User: The target is 1,4-dihydroxy-2-naphthoyl-CoA hydrolase from Trichodesmium erythraeum.

Target sequence: MSFYYRRIVHFQDTDAAGVVYFVNVLAICHEAYEASLAAFDINLKVFFSNQEIAIPIIHANVDFRRPMFCGDELTIELMPKTWGDDEFEISYQVFLKEVGKKWAARASTKHVCIHPQSKSRQKLSDEIRRWLLSFQTF

Starting nanobody, numbered sequentially: EVQLVESGGGVVQPGGSLRLSCAASGFTIEYRYMAWYRQAAGIERELIASIDSGDITKYVDSVKGRFTISRDNSENTMYLQMNSLRAEDTGLYYCARSRGVSGRFPYWGQGTLVTVSS

Here is the predicted structure of the unmutated complex.
Amino acid sequence: MSFYYRRIVHFQDTDAAGVVYFVNVLAICHEAYEASLAAFDINLKVFFSNQEIAIPIIHANVDFRRPMFCGDELTIELMPKTWGDDEFEISYQVFLKEVGKKWAARASTKHVCIHPQSKSRQKLSDEIRRWLLSFQTF
Amino acid sequence: EVQLVESGGGVVQPGGSLRLSCAASGFTIEYRYMAWYRQAAGIERELIASIDSGDITKYVDSVKGRFTISRDNSENTMYLQMNSLRAEDTGLYYCARSRGVSGRFPYWGQGTLVTVSS
């Protein structure tokens, strides 16, 4: 099951060639990640400022298929996958308007759970594990 | 405080129509999995209609083509338009919100009664 986020391309998302710059695709996908957490009743201010748990991104990629221009209506499909008890990957597909058509861009991010001071790996919190479970079918 | 308040229930003849409203407060309904459930006497609550974060709607077969779920983000209100009502549609109708992308962890309103009788 997937989470869907809607977003209109703004002028500041575009580059000198008039299309969405590749870095901004990841930023738009991160908006979808934030929206998904908030829809699961996760307080983003608390989550991203936690002194005992940090979930940094250690890998990201983007594939482009079609240009996206200012004023385009985007739908971002988000689906996380677990990779054991201390990390997960998020897959993103970016569509021009309609879900289920060919994607215009896609991305993925790999997230690892660490203790911020020691930088040691640690298990995902119960809250994040429940968020991950919510994407599984019954 | 999170609240869901259903309204619009009542008594209606077979073939009639009703529009139920679910006013939400304490959270915004945008991007939320929201649903309507119904409970007939002596039966467990059943999911009848849902709307996901992408506004994709799903219905049980018994209401397809007769019922329409929708939401108005500016009014923070979900609706159920019920047409061609049948005696079998009599029951208590609940709106619900869930955490995540499905109805796994529903939060309920108090319900509104719909009675279809001649």
């Amino acid at each position: 099951m997937s989470f869907y986020y809607r977003r209109i391309v703004h002028f500041q998302d575009t580059d000198a060639a008039g299309v969405v710059y590749f870095v901004n695709v990841l930023a738009i996908c991160h908006e979808a990640y934030e929206a998904s957490l908030a829809a699961f009743d996760i307080n983003l201010k608390v989550f991203f400022s936690n002194q005992e748990i940090a979930i940094p991104i250690i890998h990201a990629n983007v594939d482009f298929r079609r240009p996206m221009f200012c004023g385009d209506e985007l739908t971002i499909e988000l689906m996380p996958k677990t990779w054991g008890d201390d990390e997960f990957e998020i897959s993103y597909q970016v569509f021009l308007k309609e879900v289920g058509k060919k994607w215009a861009a896609r991305a993925s991010t790999k997230h690892v759970c660490i203790h911020p001071q020691s930088k040691s790996r640690q298990k995902l919190s119960d809250e994040i594990r429940r968020w991950l479970l919510s994407f599984q079918t019954f | 405080e999170v609240q869901l308040v259903e309204s619009g229930g009542g008594v209606v003849q077979p073939g009639g129509s009703l529009r139920l409203s679910c006013a939400a407060s304490g959270f915004t309904i945008e991007y939320r999995y929201m649903a309507w459930y119904r409970q007939a006497a002596g039966i467990e609550r059943e999911l009848i209609a849902s709307i996901d974060s992408g506004d994709i709607t799903k219905y049980v077969d018994s209401v397809k083509g007769r019922f329409t779920i929708s939401r108005d983000n500016s009014e923070n209100t979900m609706y159920l338009q019920m047409n061609s009502l049948r005696a079998e549609d009599t029951g208590l109708y609940y709106c619900a919100r869930s955490r995540g992308v499905s109805g796994r962890f529903p939060y309920w309103g108090q319900g509104t009664l719909v009675t279809v009788s001649s």

Reply: Every structure and binding effect here comes from a computational prediction, not a measurement.

User: What does R32Y, in the binder's CDR1, do in the first trial?

Reply: It is predicted to be slightly beneficial and becomes the running best. Tyrosine still rests against target A39 and hydrogen-bonds to the A38 backbone. It drops arginine's bond to the A39 backbone and replaces the salt bridge to target D41 with a hydrogen bond. Contacts also shift in the other loops, so the gain may not be local.

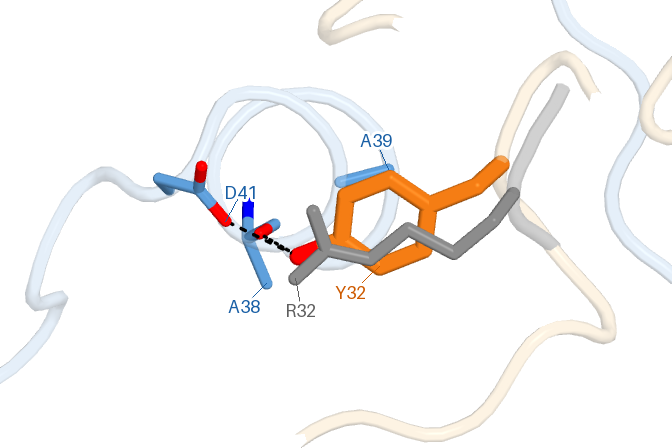
R32Y with target A38, A39 and D41, showing the old side chain in gray, the new in orange and the target in blue. These views use one predicted model apiece and draw its polar contacts as dashes; only those that persist from model to model count as bonds in the text.

User: What about Y32K together with V101P and G103P in CDR3?

Reply: The combination scores above the running best and is carried forward. K32 keeps contact with target A39 but loses tyrosine's hydrogen bonds. P101 retains target S2, F3 and F135 and trades M1 for S134, while P103 only grazes the target. The prolines may stiffen CDR3, but this trial cannot credit any single edit.

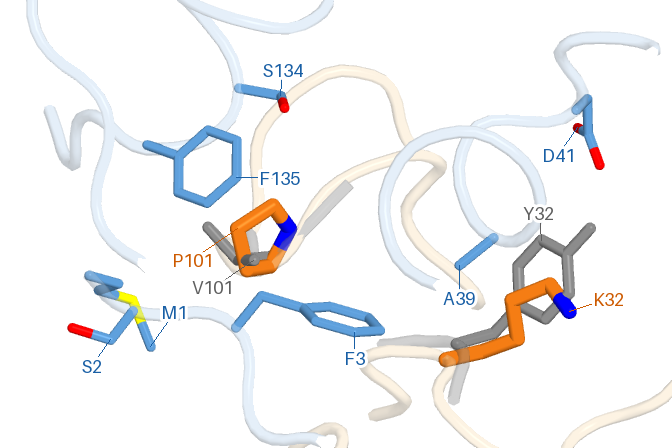
V101P and Y32K with target M1, S2, F3, A39, D41, S134 and F135.

User: How does G54W in CDR2 fare?

Reply: It scores far below the running best. Glycine lightly brushes target Y4 and R6, and with tryptophan the binder has no reliable predicted placement. There may be too little room for a large ring beside this target strand.

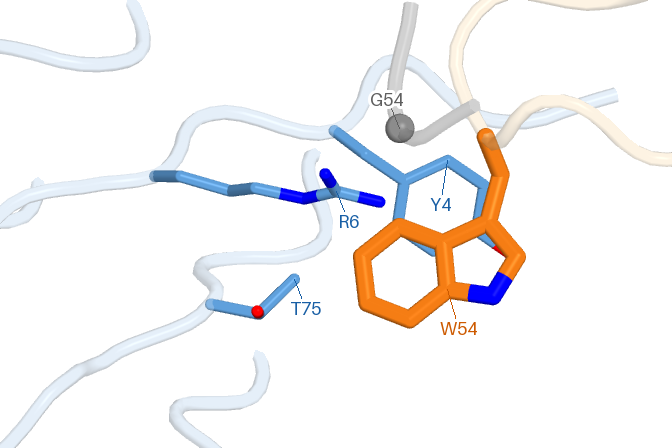
G54W with target Y4, R6 and T75.

User: And K32R?

Reply: This edit is predicted to be deleterious, so lysine stays. Arginine keeps the contact with target A39, adding a hydrogen bond to its backbone and a salt bridge to D41. Meanwhile, binder Y33, D52 and R97 lose contacts with target M1, Y4 and A39, respectively. Those losses may outweigh the attractive charge pair.

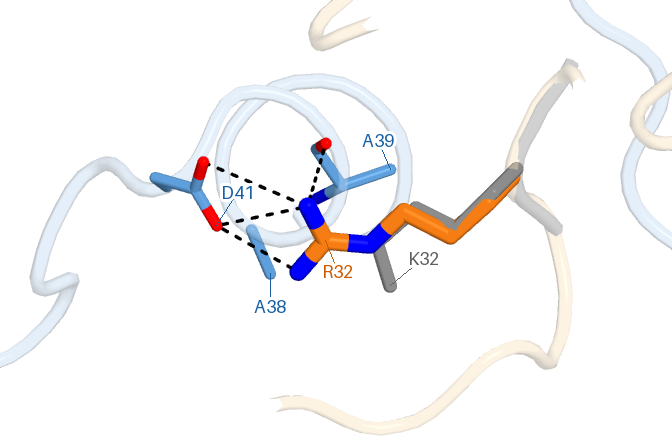
K32R with target A38, A39 and D41.

User: What happens with D52N in CDR2?

Reply: It scores slightly above the running best and replaces it. Both side chains lie against target Y4, and a neutral amide may suit that aromatic neighbor better than a carboxylate. CDR3 contacts change too, which leaves the cause uncertain.

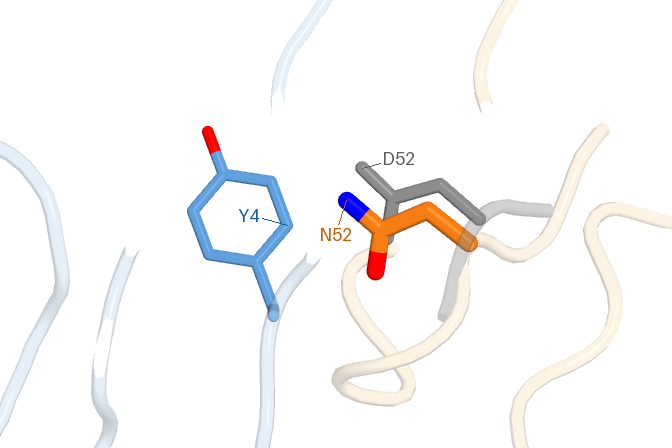
D52N with target Y4.

User: What does Y31I do in CDR1?

Reply: It is predicted to be strongly deleterious and is dropped. Tyrosine nestles against target F3 and Y5 and hydrogen-bonds to the R6 backbone. Isoleucine gives up all of this and touches target A39 instead. A short, branched side chain probably cannot fill the ring's place along the strand.

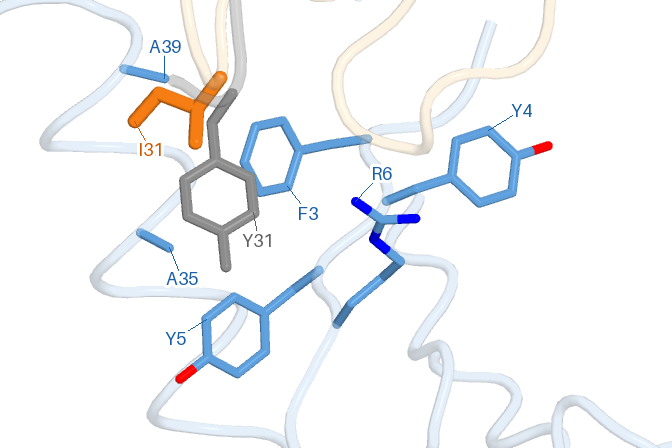
Y31I with target F3, Y4, Y5, R6, A35 and A39.

User: How about G54L?

Reply: Leucine scores far below the running best. It reaches target Y4, R6 and T75, where glycine makes little or no contact. However, binder N52 and I56 lose target Y4, and binder D55 loses its salt bridge to R6. Together with the tryptophan result, this suggests that bulk here displaces the rest of CDR2.

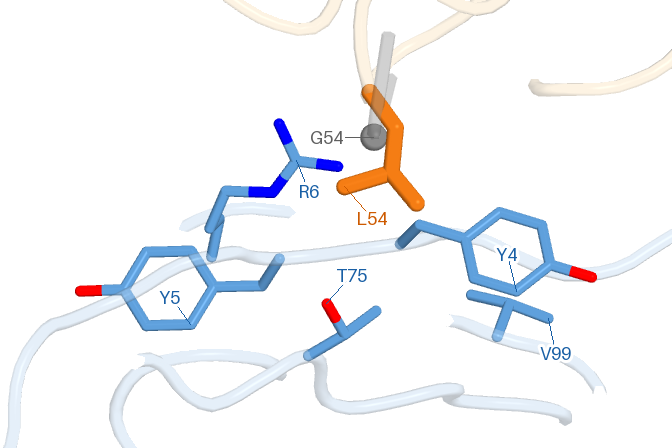
G54L with target Y4, Y5, R6, T75 and V99.

User: What is the effect of I29V in CDR1?

Reply: The edit is predicted to be slightly beneficial and joins the running best. Neither residue touches the target consistently, and binder P103 loses its packing against target M1. The contacts do not explain the gain.

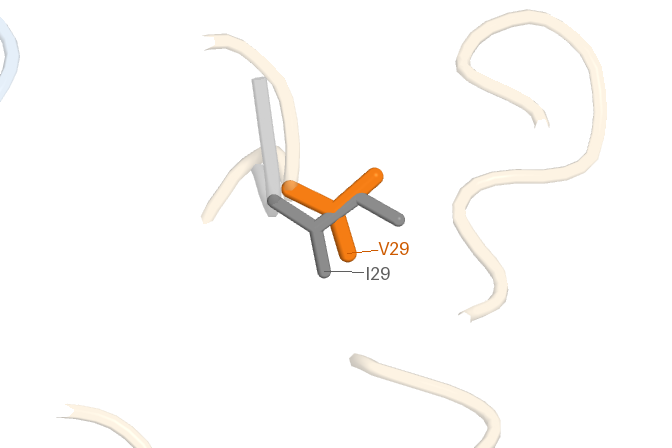
The binder's I29V edit in close-up.

User: And K32L?

Reply: That scores far below the running best. Leucine meets target A39 as lysine does, but despite some new packing elsewhere, binder R99 loses its bonds to target F40 and D41, and binder S102 loses its bond to the F135 backbone. Replacing lysine with a hydrophobic residue may unsettle CDR3 indirectly.

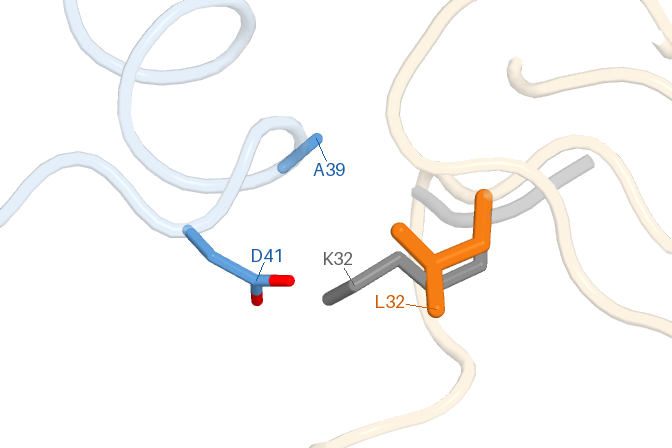
K32L with target A39 and D41.

User: What if S53V in CDR2 is combined with R99L and P101Y in CDR3?

Reply: Together they are predicted to be strongly deleterious, and none is kept. Beforehand, S53 contacts target F3 and the Y4 backbone, R99 engages target F40 and D41, and P101 sits against target M1, S2, S134 and F135. Afterward, no dependable binding arrangement emerges. Lost polar groups or added bulk could be responsible, but the edits cannot be separated.

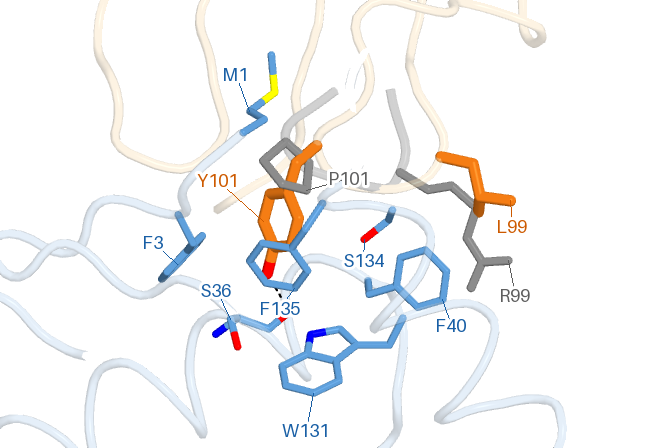
P101Y and R99L with target M1, F3, S36, F40, W131, S134 and F135.

User: How does Y31W compare?

Reply: It scores below the running best, so tyrosine remains. Tryptophan preserves the packing with target F3 and Y5 and adds A35, but lacks the hydrogen bond to the R6 backbone. The setback is smaller than with isoleucine, suggesting that both the aromatic ring and that bond matter.

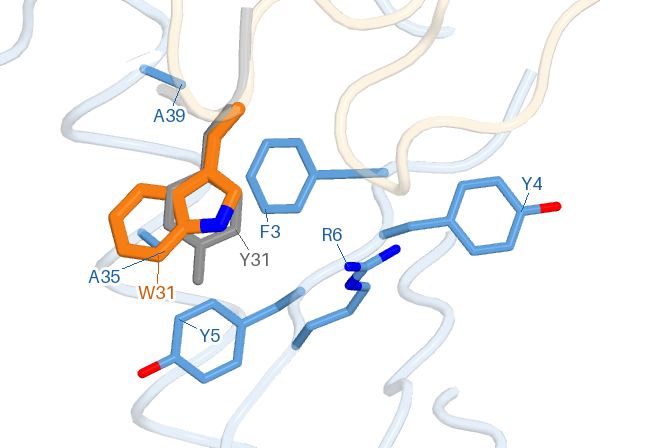
Y31W with target F3, Y4, Y5, R6, A35 and A39.

User: What about S98G in CDR3?

Reply: It is predicted to be neutral, and the running best keeps serine. Neither residue makes a lasting target contact. Binder Y31 and D55 gain packing with target Y4 and R6, while binder S102 and R104 lose hydrogen bonds near the target's C-terminus. These changes may cancel out.

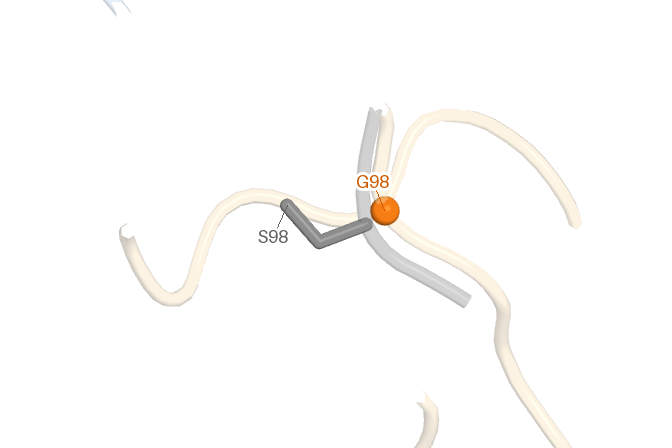
The binder's S98G edit in close-up.

User: What does S53K do?

Reply: It scores far below the running best. Serine fits against target F3 and hydrogen-bonds to the Y4 backbone, whereas the lysine variant cannot be placed with confidence. A long, charged side chain probably fits poorly so close to the strand.

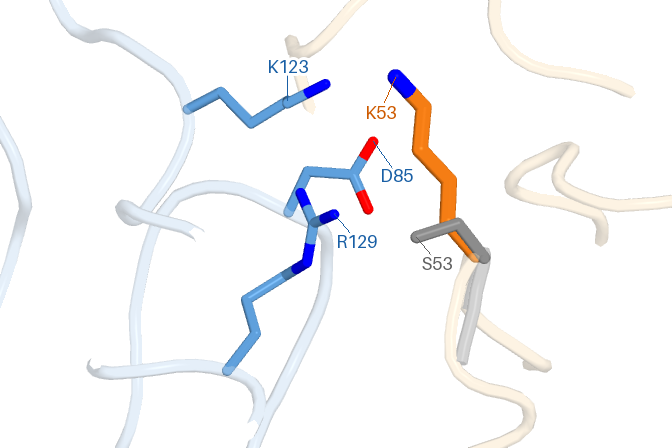
S53K with target D85, K123 and R129, with the old binder overlaid on the new pose.

User: And K32Y?

Reply: Here tyrosine is predicted to be strongly deleterious, so K32 stays. It keeps target A39 and adds a hydrogen bond to the A38 backbone. Although other contacts appear too, binder Y31, R97 and P101 lose theirs with target F3, A39 and S2, respectively. Tyrosine edges out arginine in the first trial, yet falls further behind lysine than arginine does, so its effect probably depends on the surrounding sequence.

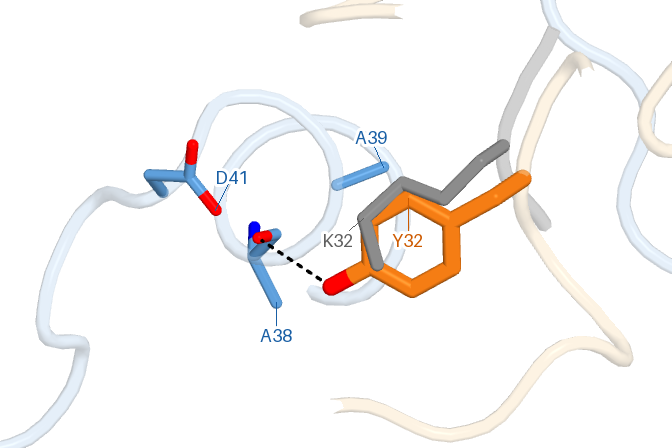
K32Y with target A38, A39 and D41.

User: How does Y33T in CDR1 fare?

Reply: Threonine scores slightly above the running best and is kept. Neither side chain holds a steady target contact in this comparison, but binder P101 regains target F3. Any benefit is probably indirect.

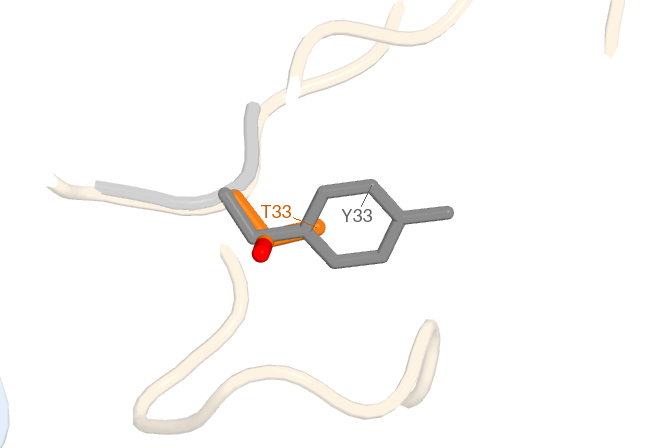
The binder's Y33T edit in close-up.

User: Where does that leave the design?

Reply: This design is the best overall and scores far above the start. It carries I29V, R32K, Y33T, D52N, V101P and G103P.

Final sequence: EVQLVESGGGVVQPGGSLRLSCAASGFTVEYKTMAWYRQAAGIERELIASINSGDITKYVDSVKGRFTISRDNSENTMYLQMNSLRAEDTGLYYCARSRGPSPRFPYWGQGTLVTVSS

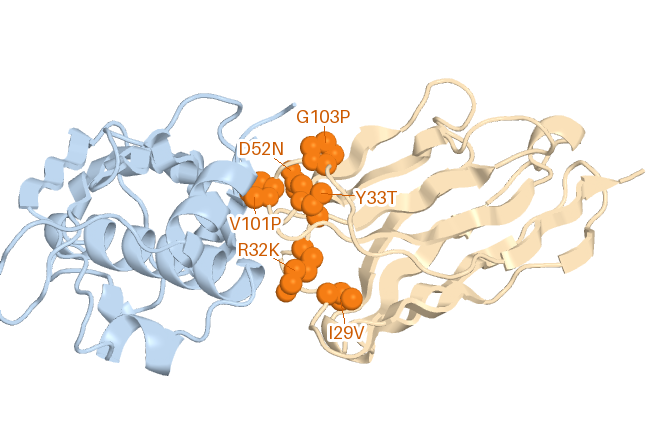
The whole final complex, with the target pale blue, the binder pale orange and side chains that differ from the start as orange spheres.

User: What does this target want from a binder?

Reply: Along the target's F3 to R6 strand, the predictions favor a close fit. Binder Y31 supplies aromatic packing and a hydrogen bond to the backbone, while small S53 and G54 appear to let CDR2 approach. Neutral N52 and hydrophobic I56 meet target Y4, and acidic D55 pairs with target R6.

Around target A39 to D41, the favored design uses basic side chains. Lysine at binder position 32 scores above arginine, leucine and tyrosine. Binder R97 forms a salt bridge with target D41, and binder R99 engages F40 despite the like charge of nearby target R130, though neither arginine is tested alone.

At the target's termini, binder P101 and P103 provide compact packing, while S102 and R104 hydrogen-bond to the backbone from target L133 to Q136. Just off the interface, the smaller V29 and T33 are slightly favored in the binder.

The predictions argue against bulk at binder positions 53 and 54, against replacing Y31 or K32, and against gaining local contacts at the expense of those made by neighboring residues.